Interviewer: A tryptophan set in a helix stands out at this site on the DUF4240 domain-containing protein from Mitsuaria sp. WAJ17.

The target reads: MSEDQFWALIDAARREAGDNLDERVSALGRQLHALSLEGIQAFQNQYDRCIHQAYRWDLWGAAYLMNGGCSDDGFLYFCHWLISEGRARFQATLADPDSLAEIPRRDYFDLELFAYEAPKAFEAKGGGELERDYNIELATPEGEEWDEDELPKLFPRLAAKYAS

The starting binder, a nanobody, reads: EVQLVESGGGLVQAGGSLRLSCAASGSTISENPMRWYRQAPGKQRELVASINPFGITYYVDSVKGRFTISRDNAENTLYLQMNSLKPEDTAVYYCWDDPRRRGSPGYWGQGTQVTVSS

Backbone model:
């Protein structure tokens, strides 16, 4: 599965569901169920690469401002939501995390269940356990670790929008 | 100091119901993501249900339509209403509190045993 094919599936789920996050999860699940076992594994490989690309201190700082704090697990769940927003938002955010200020305000940014759709489809189709990269939790995020006091200077647009 | 105390577990026949409680102190649960996990003997701990600070809930497919996560902010207590229980729901159930702080693994309760007999 090419990067273009991967994002076509994600973008289609977003177009179908819009801002309804439960429907994004369901729409992705339906698309993945239509794939072969090899197709689902190839999808997961691209998904793992996206998580590794997003596993950065600056994105965690953005998530910290947007969610009013963000634990280690909270950051991973935020990354699942970010992928679900589609290719254009994902790439814009990697280039400039402060651009997340352009997203309409939500009360909380978390879509953990999006991560389970490929493993679920793989098992349901008789593939057993899908191969996934579990090692991200052992890695240190890329980039410079921040102190909370630095976040408004690092992300002025997000700070203006989400700081009270 | 954050403390989470689960209760309401027990032995119940298939098709029955239980209501689990998680009383929190040292943390204001309305401000944090909260979850129920379960762990059956010899298996990994798995997510059951979650509720975010704004009351949006998520459930794993195996419990959707049967289980309801909720909270009482005045009592600072998280709940799991479990209906139509099945033997496969037998596990130790844990509540989990996300402090929303970097470097914190979250807080776990001690767990409450749920046993569903056929």
């Amino acid at each position: 599965m090419s990067e273009d094919q991967f994002w076509a599936l994600i973008d289609a789920a977003r177009r179908e569901a819009g801002d309804n996050l439960d429907e994004r999860v369901s729409a992705l699940g339906r698309q993945l169920h239509a794939l072969s076992l090899e197709g689902i594994q190839a999808f997961q490989n691209q998904y793992d690469r996206c998580i590794h690309q997003a596993y950065r201190w600056d994105l965690w700082g953005a998530a910290y401002l947007m969610n009013g704090g963000c634990s280690d697990d909270g950051f991973l769940y935020f990354c699942h939501w970010l992928i679900s927003e589609g290719r254009a938002r994902f790439q814009a955010t990697l280039a400039d995390p402060d651009s997340l200020a352009e997203i309409p305000r939500r009360d909380y940014f978390d879509l953990e269940l999006f991560a389970y759709e490929a493993p679920k489809a793989f098992e349901a189709k008789g593939g057993g356990e899908l191969e996934r990269d579990y090692n991200i939790e052992l890695a240190t995020p890329e980039g410079e670790e921040w102190d909370e006091d630095e976040l408004p200077k690092l992300f002025p647009r997000l700070a203006a929008k989400y700081a009270s | 100091e954050v403390q989470l105390v689960e209760s309401g577990g027990g032995l119940v026949q298939a098709g029955g119901s239980l209501r689990l409680s998680c009383a929190a102190s040292g943390s204001t649960i309305s401000e944090n993501p909260m979850r129920w996990y379960r762990q059956a003997p010899g298996k990994q701990r798995e997510l059951v249900a979650s509720i975010n600070p704004f009351g949006i809930t998520y459930y794993v497919d195996s419990v959707k339509g049967r289980f309801t996560i909720s909270r009482d902010n005045a009592e600072n207590t998280l709940y799991l209403q479990m209906n139509s229980l099945k033997p496969e729901d037998t596990a130790v159930y844990y509540c989990w509190d996300d402090p929303r702080r970097r470097g914190s693994p979250g807080y776990w309760g001690q767990g409450t045993q749920v046993t569903v007999s056929s």

How is each design judged?

Designer: The structures and the effects on binding are all computed, with none measured. Each design is compared with the current lead, and numbering is sequential along each chain, following no antibody scheme.

Interviewer: What comes of tyrosine in place of the binder's Pro53 and phenylalanine in place of Tyr59, both in CDR2?

Designer: The starting nanobody has no reliable placement on the target, so its contacts are unknown. This design ranks lower and is dropped. Its placement is also uncertain, leaving the loss unexplained.

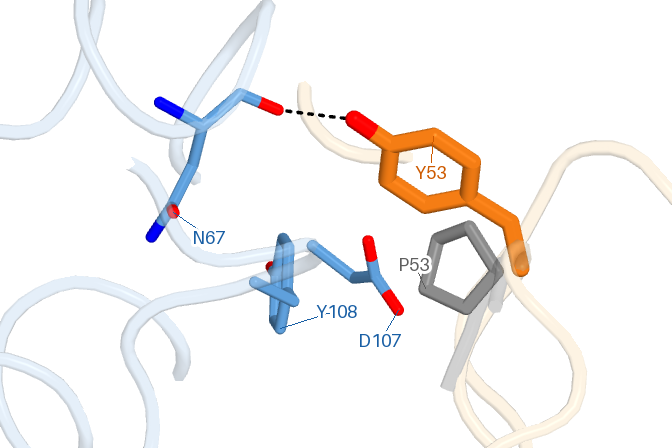
Tyrosine in place of Pro53, with the old side chain gray, the new one orange, and target Asn67, Asp107 and Tyr108 blue. In every panel, a dashed line is a polar contact in that particular model; the text counts only contacts that most of the models share.

Interviewer: And lysine in place of Phe54 in CDR2, with arginine in place of Gly103 in CDR3?

Designer: Neither old residue has known contacts. The pair brings a predicted gain and becomes the current lead. A definite pose appears: Lys54 rests against target Asp107, while Arg103 lies on target Trp57, forms a salt bridge with Glu145 and hydrogen-bonds through its backbone to Asp72. Positive charge probably suits this acidic surface, though neither swap can take sole credit.

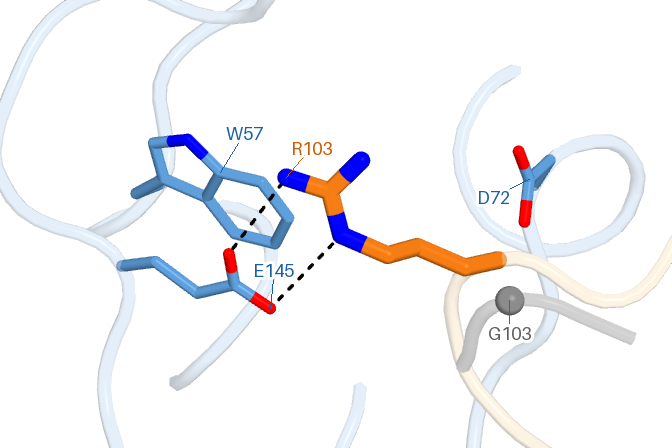
Arginine in place of Gly103, with target Trp57, Asp72 and Glu145.

Interviewer: What about tryptophan in place of Tyr58 and phenylalanine in place of Arg100?

Designer: Tyr58, in CDR2, touches target Asp22 and Leu113. Arg100, in CDR3, lies against target Gly69 and hydrogen-bonds to the backbone at Asn67 and Cys70. The predicted loss is large. No dependable pose survives, perhaps because the new rings fit poorly, but either swap could be responsible.

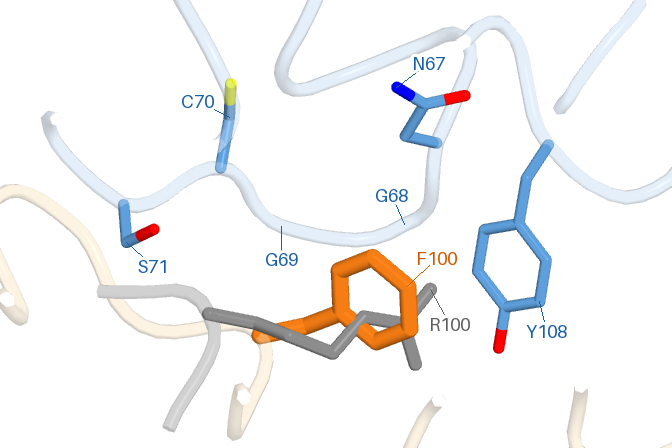
Phenylalanine in place of Arg100, with target Asn67 through Ser71 and Tyr108.

Interviewer: How does alanine in place of Pro33 fare?

Designer: That CDR1 proline sits against target Tyr108. With alanine, the nanobody is less likely to bind, by the model. Its placement becomes uncertain, possibly because a methyl group offers the tyrosine too little.

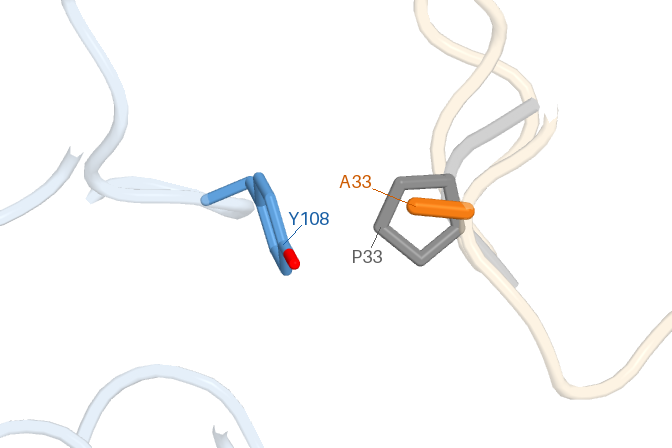
Alanine in place of Pro33, with target Tyr108.

Interviewer: In CDR3, what about glutamate in place of Asp98 and leucine in place of Arg103?

Designer: Asp98 hydrogen-bonds to target Ser71, and Arg103 engages target Trp57, Asp72 and Glu145. Together the swaps are predicted to be very damaging, and the pose is no longer defined. Leucine cannot form a salt bridge and glutamate may overreach the serine, but their effects are not separated.

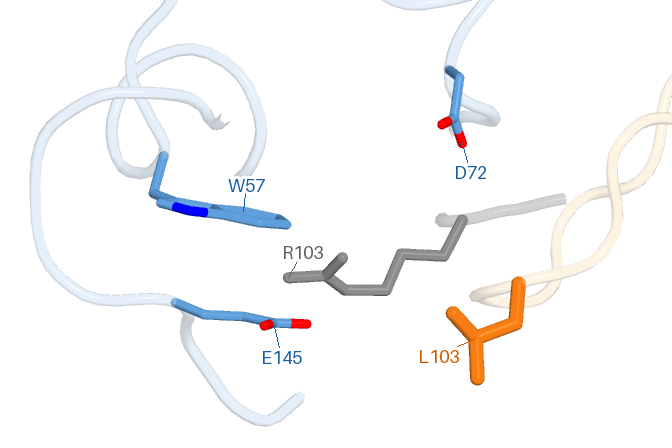
Leucine in place of Arg103, laid onto the earlier pose, with target Trp57, Asp72 and Glu145.

Interviewer: Take aspartate in place of Pro33, arginine in place of Asn52 and proline in place of Arg102.

Designer: Pro33 and CDR2's Asn52 both touch target Tyr108. Arg102 lies against target Trp57, Trp60 and Trp146, bonds to the Trp146 backbone, and pairs with Glu145 and Asp147. This design ranks higher, so all three swaps carry forward.

Asp33 hydrogen-bonds to target Tyr108, Arg52 leans on that ring, and Pro102 nestles among the same tryptophans plus Tyr64. Proline's compact ring plausibly suits this aromatic cluster, though the credit is shared. The gain comes despite losing Arg102's salt bridges and some packing by binder Pro53, Lys54 and Arg103, and despite binder Asp61 approaching the like-charged target Asp22.

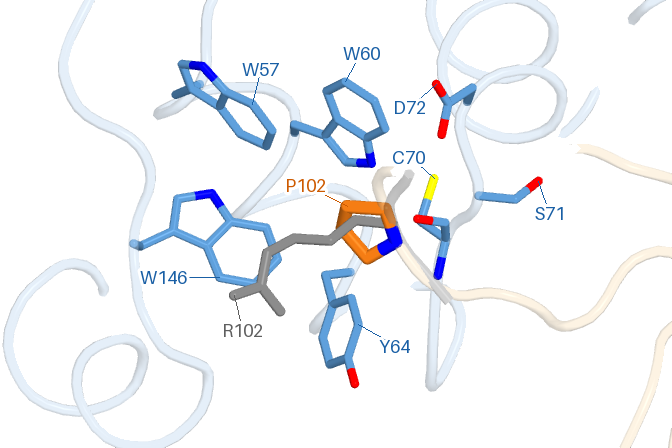
Proline in place of Arg102, with target Trp57, Trp60, Tyr64 and Trp146.

Interviewer: What follows from tyrosine in place of Arg103 and arginine in place of Ser104?

Designer: Arg103 pairs with target Glu145 and bonds through its backbone to Asp72, while Ser104 grazes target Ser71 and Asp72. The result is a predicted loss. Tyr103 keeps the backbone bond and touches target Trp57 and Glu145, and Arg104 remains peripheral. Losing the charge pair may outweigh new contacts from binder Arg52 to target Asp110 and binder Arg101 to target Tyr64.

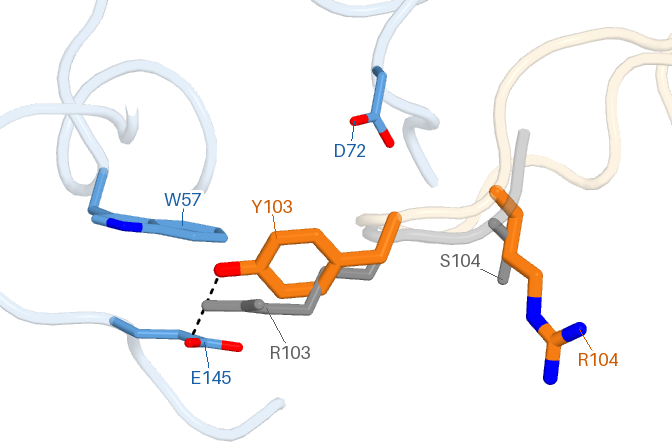
Tyrosine in place of Arg103 and arginine in place of Ser104, with target Trp57, Asp72 and Glu145.

Interviewer: And lysine in place of Arg52, with tyrosine in place of Arg101?

Designer: Arg52 leans on target Tyr108, while CDR3's Arg101 hydrogen-bonds to target Tyr64 and pairs with Glu148. The swaps are predicted to be tolerated, ranking about level, so the current lead stays. In a shifted pose, Lys52 keeps the ring contact and bridges to target Asp110 and Glu112, whereas Tyr101 only skims the surface. Binder Arg35 trades its link to target Asp110 for a bond to Tyr77, binder Tyr37 leaves target Glu112, and binder Pro53 and Lys54 regain contact. These changes may roughly cancel.

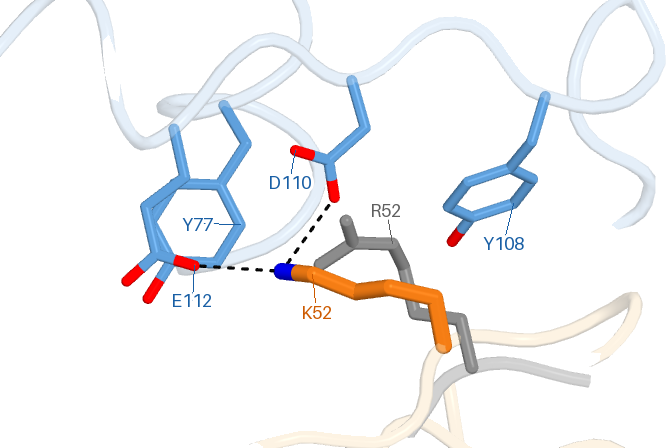
Lysine in place of Arg52, the old binder laid onto the new pose, with target Tyr108, Asp110 and Glu112.

Interviewer: What about serine in place of Arg52 and glycine in place of Arg103?

Designer: The first arginine contacts target Tyr108, the second Asp72 and Glu145. This design ranks far lower and has no trustworthy pose. Small, neutral residues probably cannot replace the arginines' reach and charge.

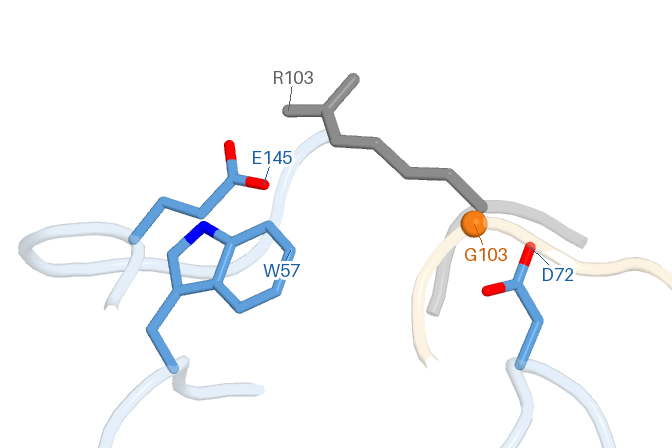
Glycine in place of Arg103, with target Trp57, Asp72 and Glu145.

Interviewer: And threonine in place of Arg52, isoleucine in place of Arg101 and glycine in place of Arg103?

Designer: The same contacts are at stake, plus Arg101's links to target Tyr64 and Glu148. The combination is predicted to be severely harmful, again without a clear placement. Removing three positive charges facing an acidic site is a plausible cause.

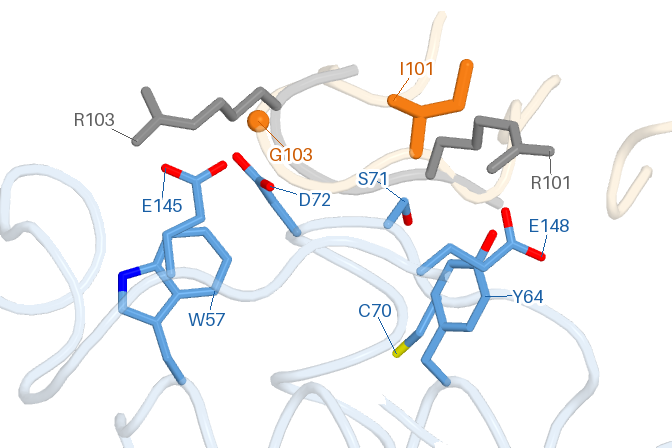
Glycine in place of Arg103 and isoleucine in place of Arg101, with target Trp57, Tyr64, Glu145 and Glu148.

Interviewer: What does serine in place of Arg52 do alone?

Designer: It replaces the side chain lying on target Tyr108, and the design ranks lower. Ser52 finds no lasting partner, the pose shifts, and binder Arg35 and Tyr37 lose their respective links to target Asp110 and Glu112. A long, positive side chain here seems to steady the current lead. The larger loss when glycine accompanies this swap suggests that Arg103 matters too.

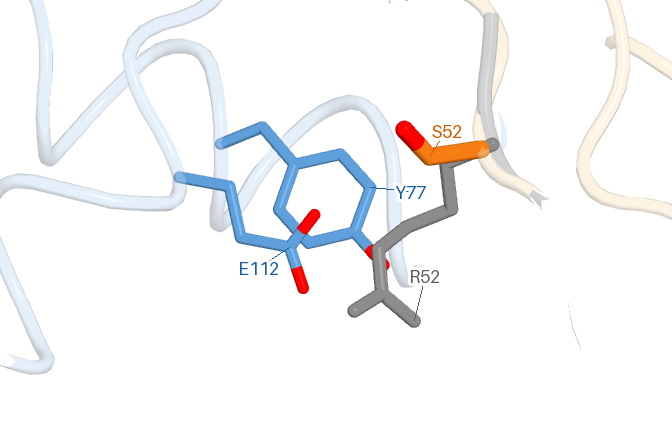
Serine in place of Arg52, the old binder laid onto the new pose, with target Tyr77 and Glu112.

Interviewer: How about serine in place of Arg35, in CDR1?

Designer: Arg35 touches target Tyr77 and forms salt bridges with Asp110 and Glu112. The swap is predicted to be harmless, though it is not kept. Ser35 makes no consistent contact, but binder Arg52 picks up target Asp110, which may compensate.

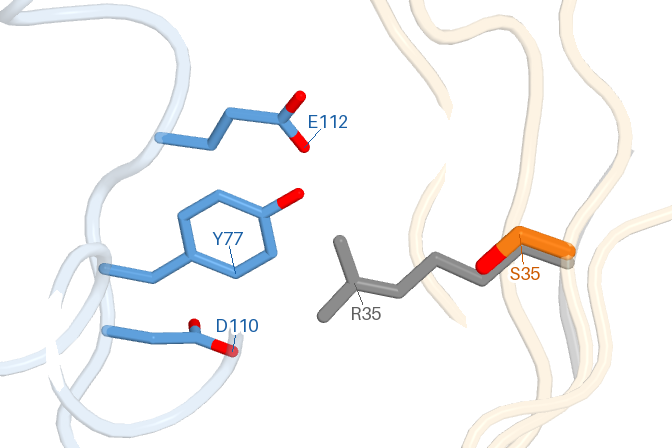
Serine in place of Arg35, with target Tyr77, Asp110 and Glu112.

Interviewer: And phenylalanine in place of Pro53?

Designer: Pro53 has no stable partner in the current lead. The swap is predicted to be advantageous and is kept. Phe53 settles against target Gly68, and binder Arg52 gains a hydrogen bond to the backbone of target Asp107. Glycine probably leaves room for a flat ring. The earlier tyrosine here came with another swap in a poorly placed binder, so it says little against rings.

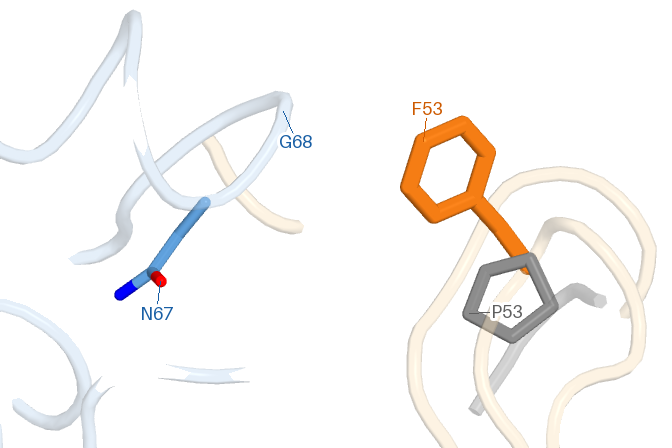
Phenylalanine in place of Pro53, with target Asn67 and Gly68.

Interviewer: What comes of glutamine in place of Lys54 and arginine in place of Trp96?

Designer: Lys54 now holds no regular contact, and CDR3's Trp96 lies against target Asp73. This design is more likely to bind, by the model, and becomes the current lead. Arg96 forms a salt bridge with that aspartate, while Gln54 brushes target Asn67 and Asp107. Binder Arg35 loses its bridge to target Glu112, and binder Arg52 its new backbone bond. The added charge pair may help, but neither swap is isolated.

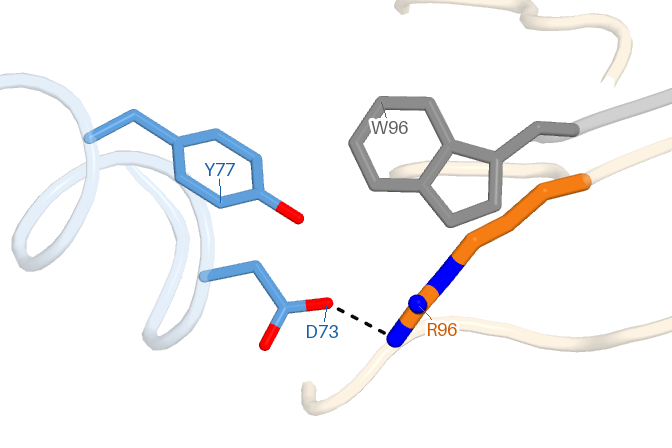
Arginine in place of Trp96, with target Asp73 and Tyr77.

Interviewer: Take isoleucine in place of Thr28, leucine in place of Tyr58 and tryptophan in place of Arg96.

Designer: Thr28, in CDR1, has no settled contact. Tyr58 touches and hydrogen-bonds to target Asp22, and Arg96 pairs with target Asp73. The trio gives a predicted loss. Neither Ile28 nor Leu58 engages the target, while Trp96 lies against target Asp73 and Tyr77, and the bonds just lost by binder Arg35 and Arg52 return. The missing polar contacts at binder positions 58 and 96 are both possible causes.

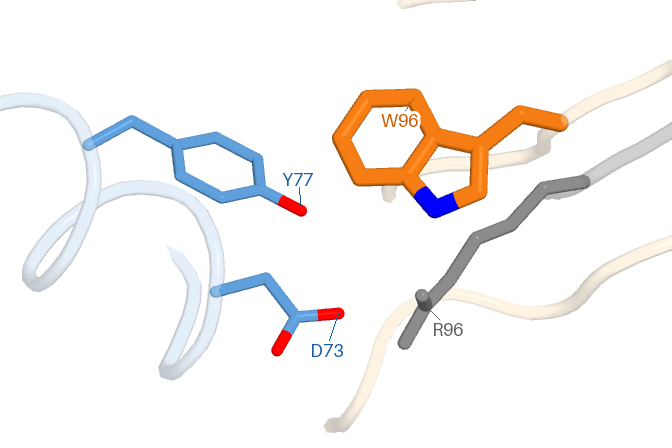
Tryptophan in place of Arg96, with target Asp73 and Tyr77.

Interviewer: What about leucine in place of Arg96 alone?

Designer: The arginine's partner is target Asp73. The ranking is essentially unchanged, and the current lead stays. Leu96 holds no lasting contact, so the salt bridge looks dispensable and is a doubtful explanation for the earlier gain.

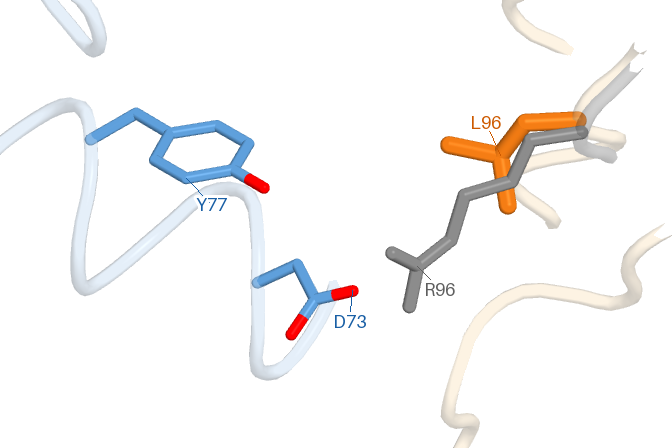
Leucine in place of Arg96, with target Asp73 and Tyr77.

Interviewer: And leucine in place of Tyr58 alone?

Designer: The tyrosine rests on target Asp22 and hydrogen-bonds to it. This swap is predicted to be harmful. Leu58 keeps neither contact, probably because it is shorter and lacks a hydroxyl. That could also account for the loss in the three-swap design containing it.

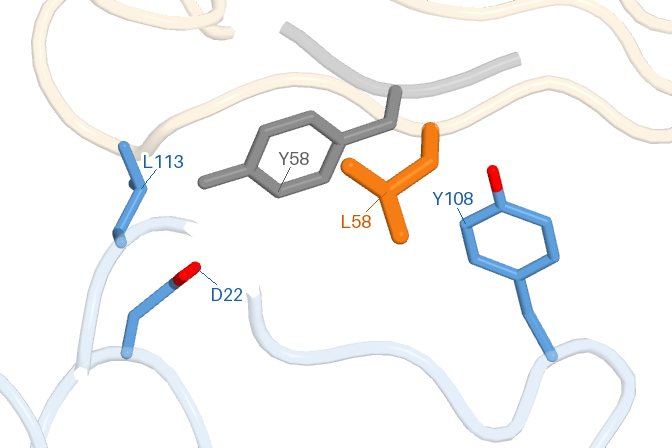
Leucine in place of Tyr58, with target Asp22, Tyr108 and Leu113.

Interviewer: Which design ranks highest overall?

Designer: The one carrying Asp33, Arg52, Phe53, Gln54, Arg96, Pro102 and Arg103. It ranks far above the start, with a confidently predicted interface.

Its sequence is: EVQLVESGGGLVQAGGSLRLSCAASGSTISENDMRWYRQAPGKQRELVASIRFQGITYYVDSVKGRFTISRDNAENTLYLQMNSLKPEDTAVYYCRDDPRRPRSPGYWGQGTQVTVSS

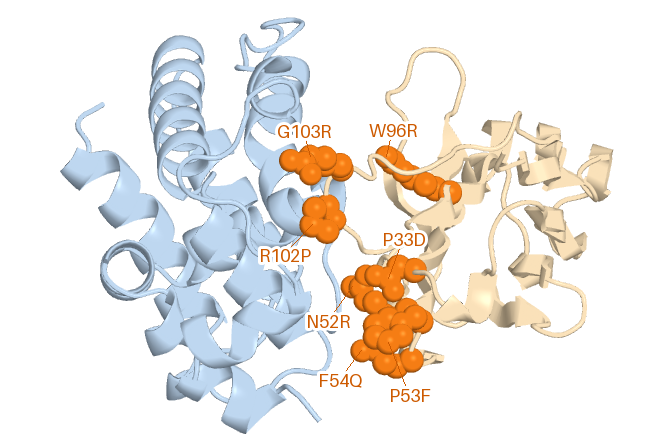
The whole final complex, with the target pale blue, the binder pale orange and side chains that differ from the start as orange spheres.

Interviewer: So what does this target want from a binder?

Designer: The predictions favor long, positive side chains at binder positions 52 and 103, the first facing target Tyr108 and Asp110, the second Glu145. They also favor phenylalanine at 53 against target Gly68, and tyrosine at 58 bonding to target Asp22. Single swaps support positions 52, 53 and 58 most directly.

With less certainty, they favor proline at 102 in the target's tryptophan cluster, aspartate at 33 and 98 to hydrogen-bond with target Tyr108 and Ser71, and arginine at 100 along the target's Gly68 to Cys70 loop.

Not every salt bridge counts, since binder Arg35 and Arg96 can each be replaced at little predicted cost. The model disfavors alanine at 33, serine at 52 and leucine at 58, and its steepest losses all come in combinations that remove binder Arg100 or Arg103.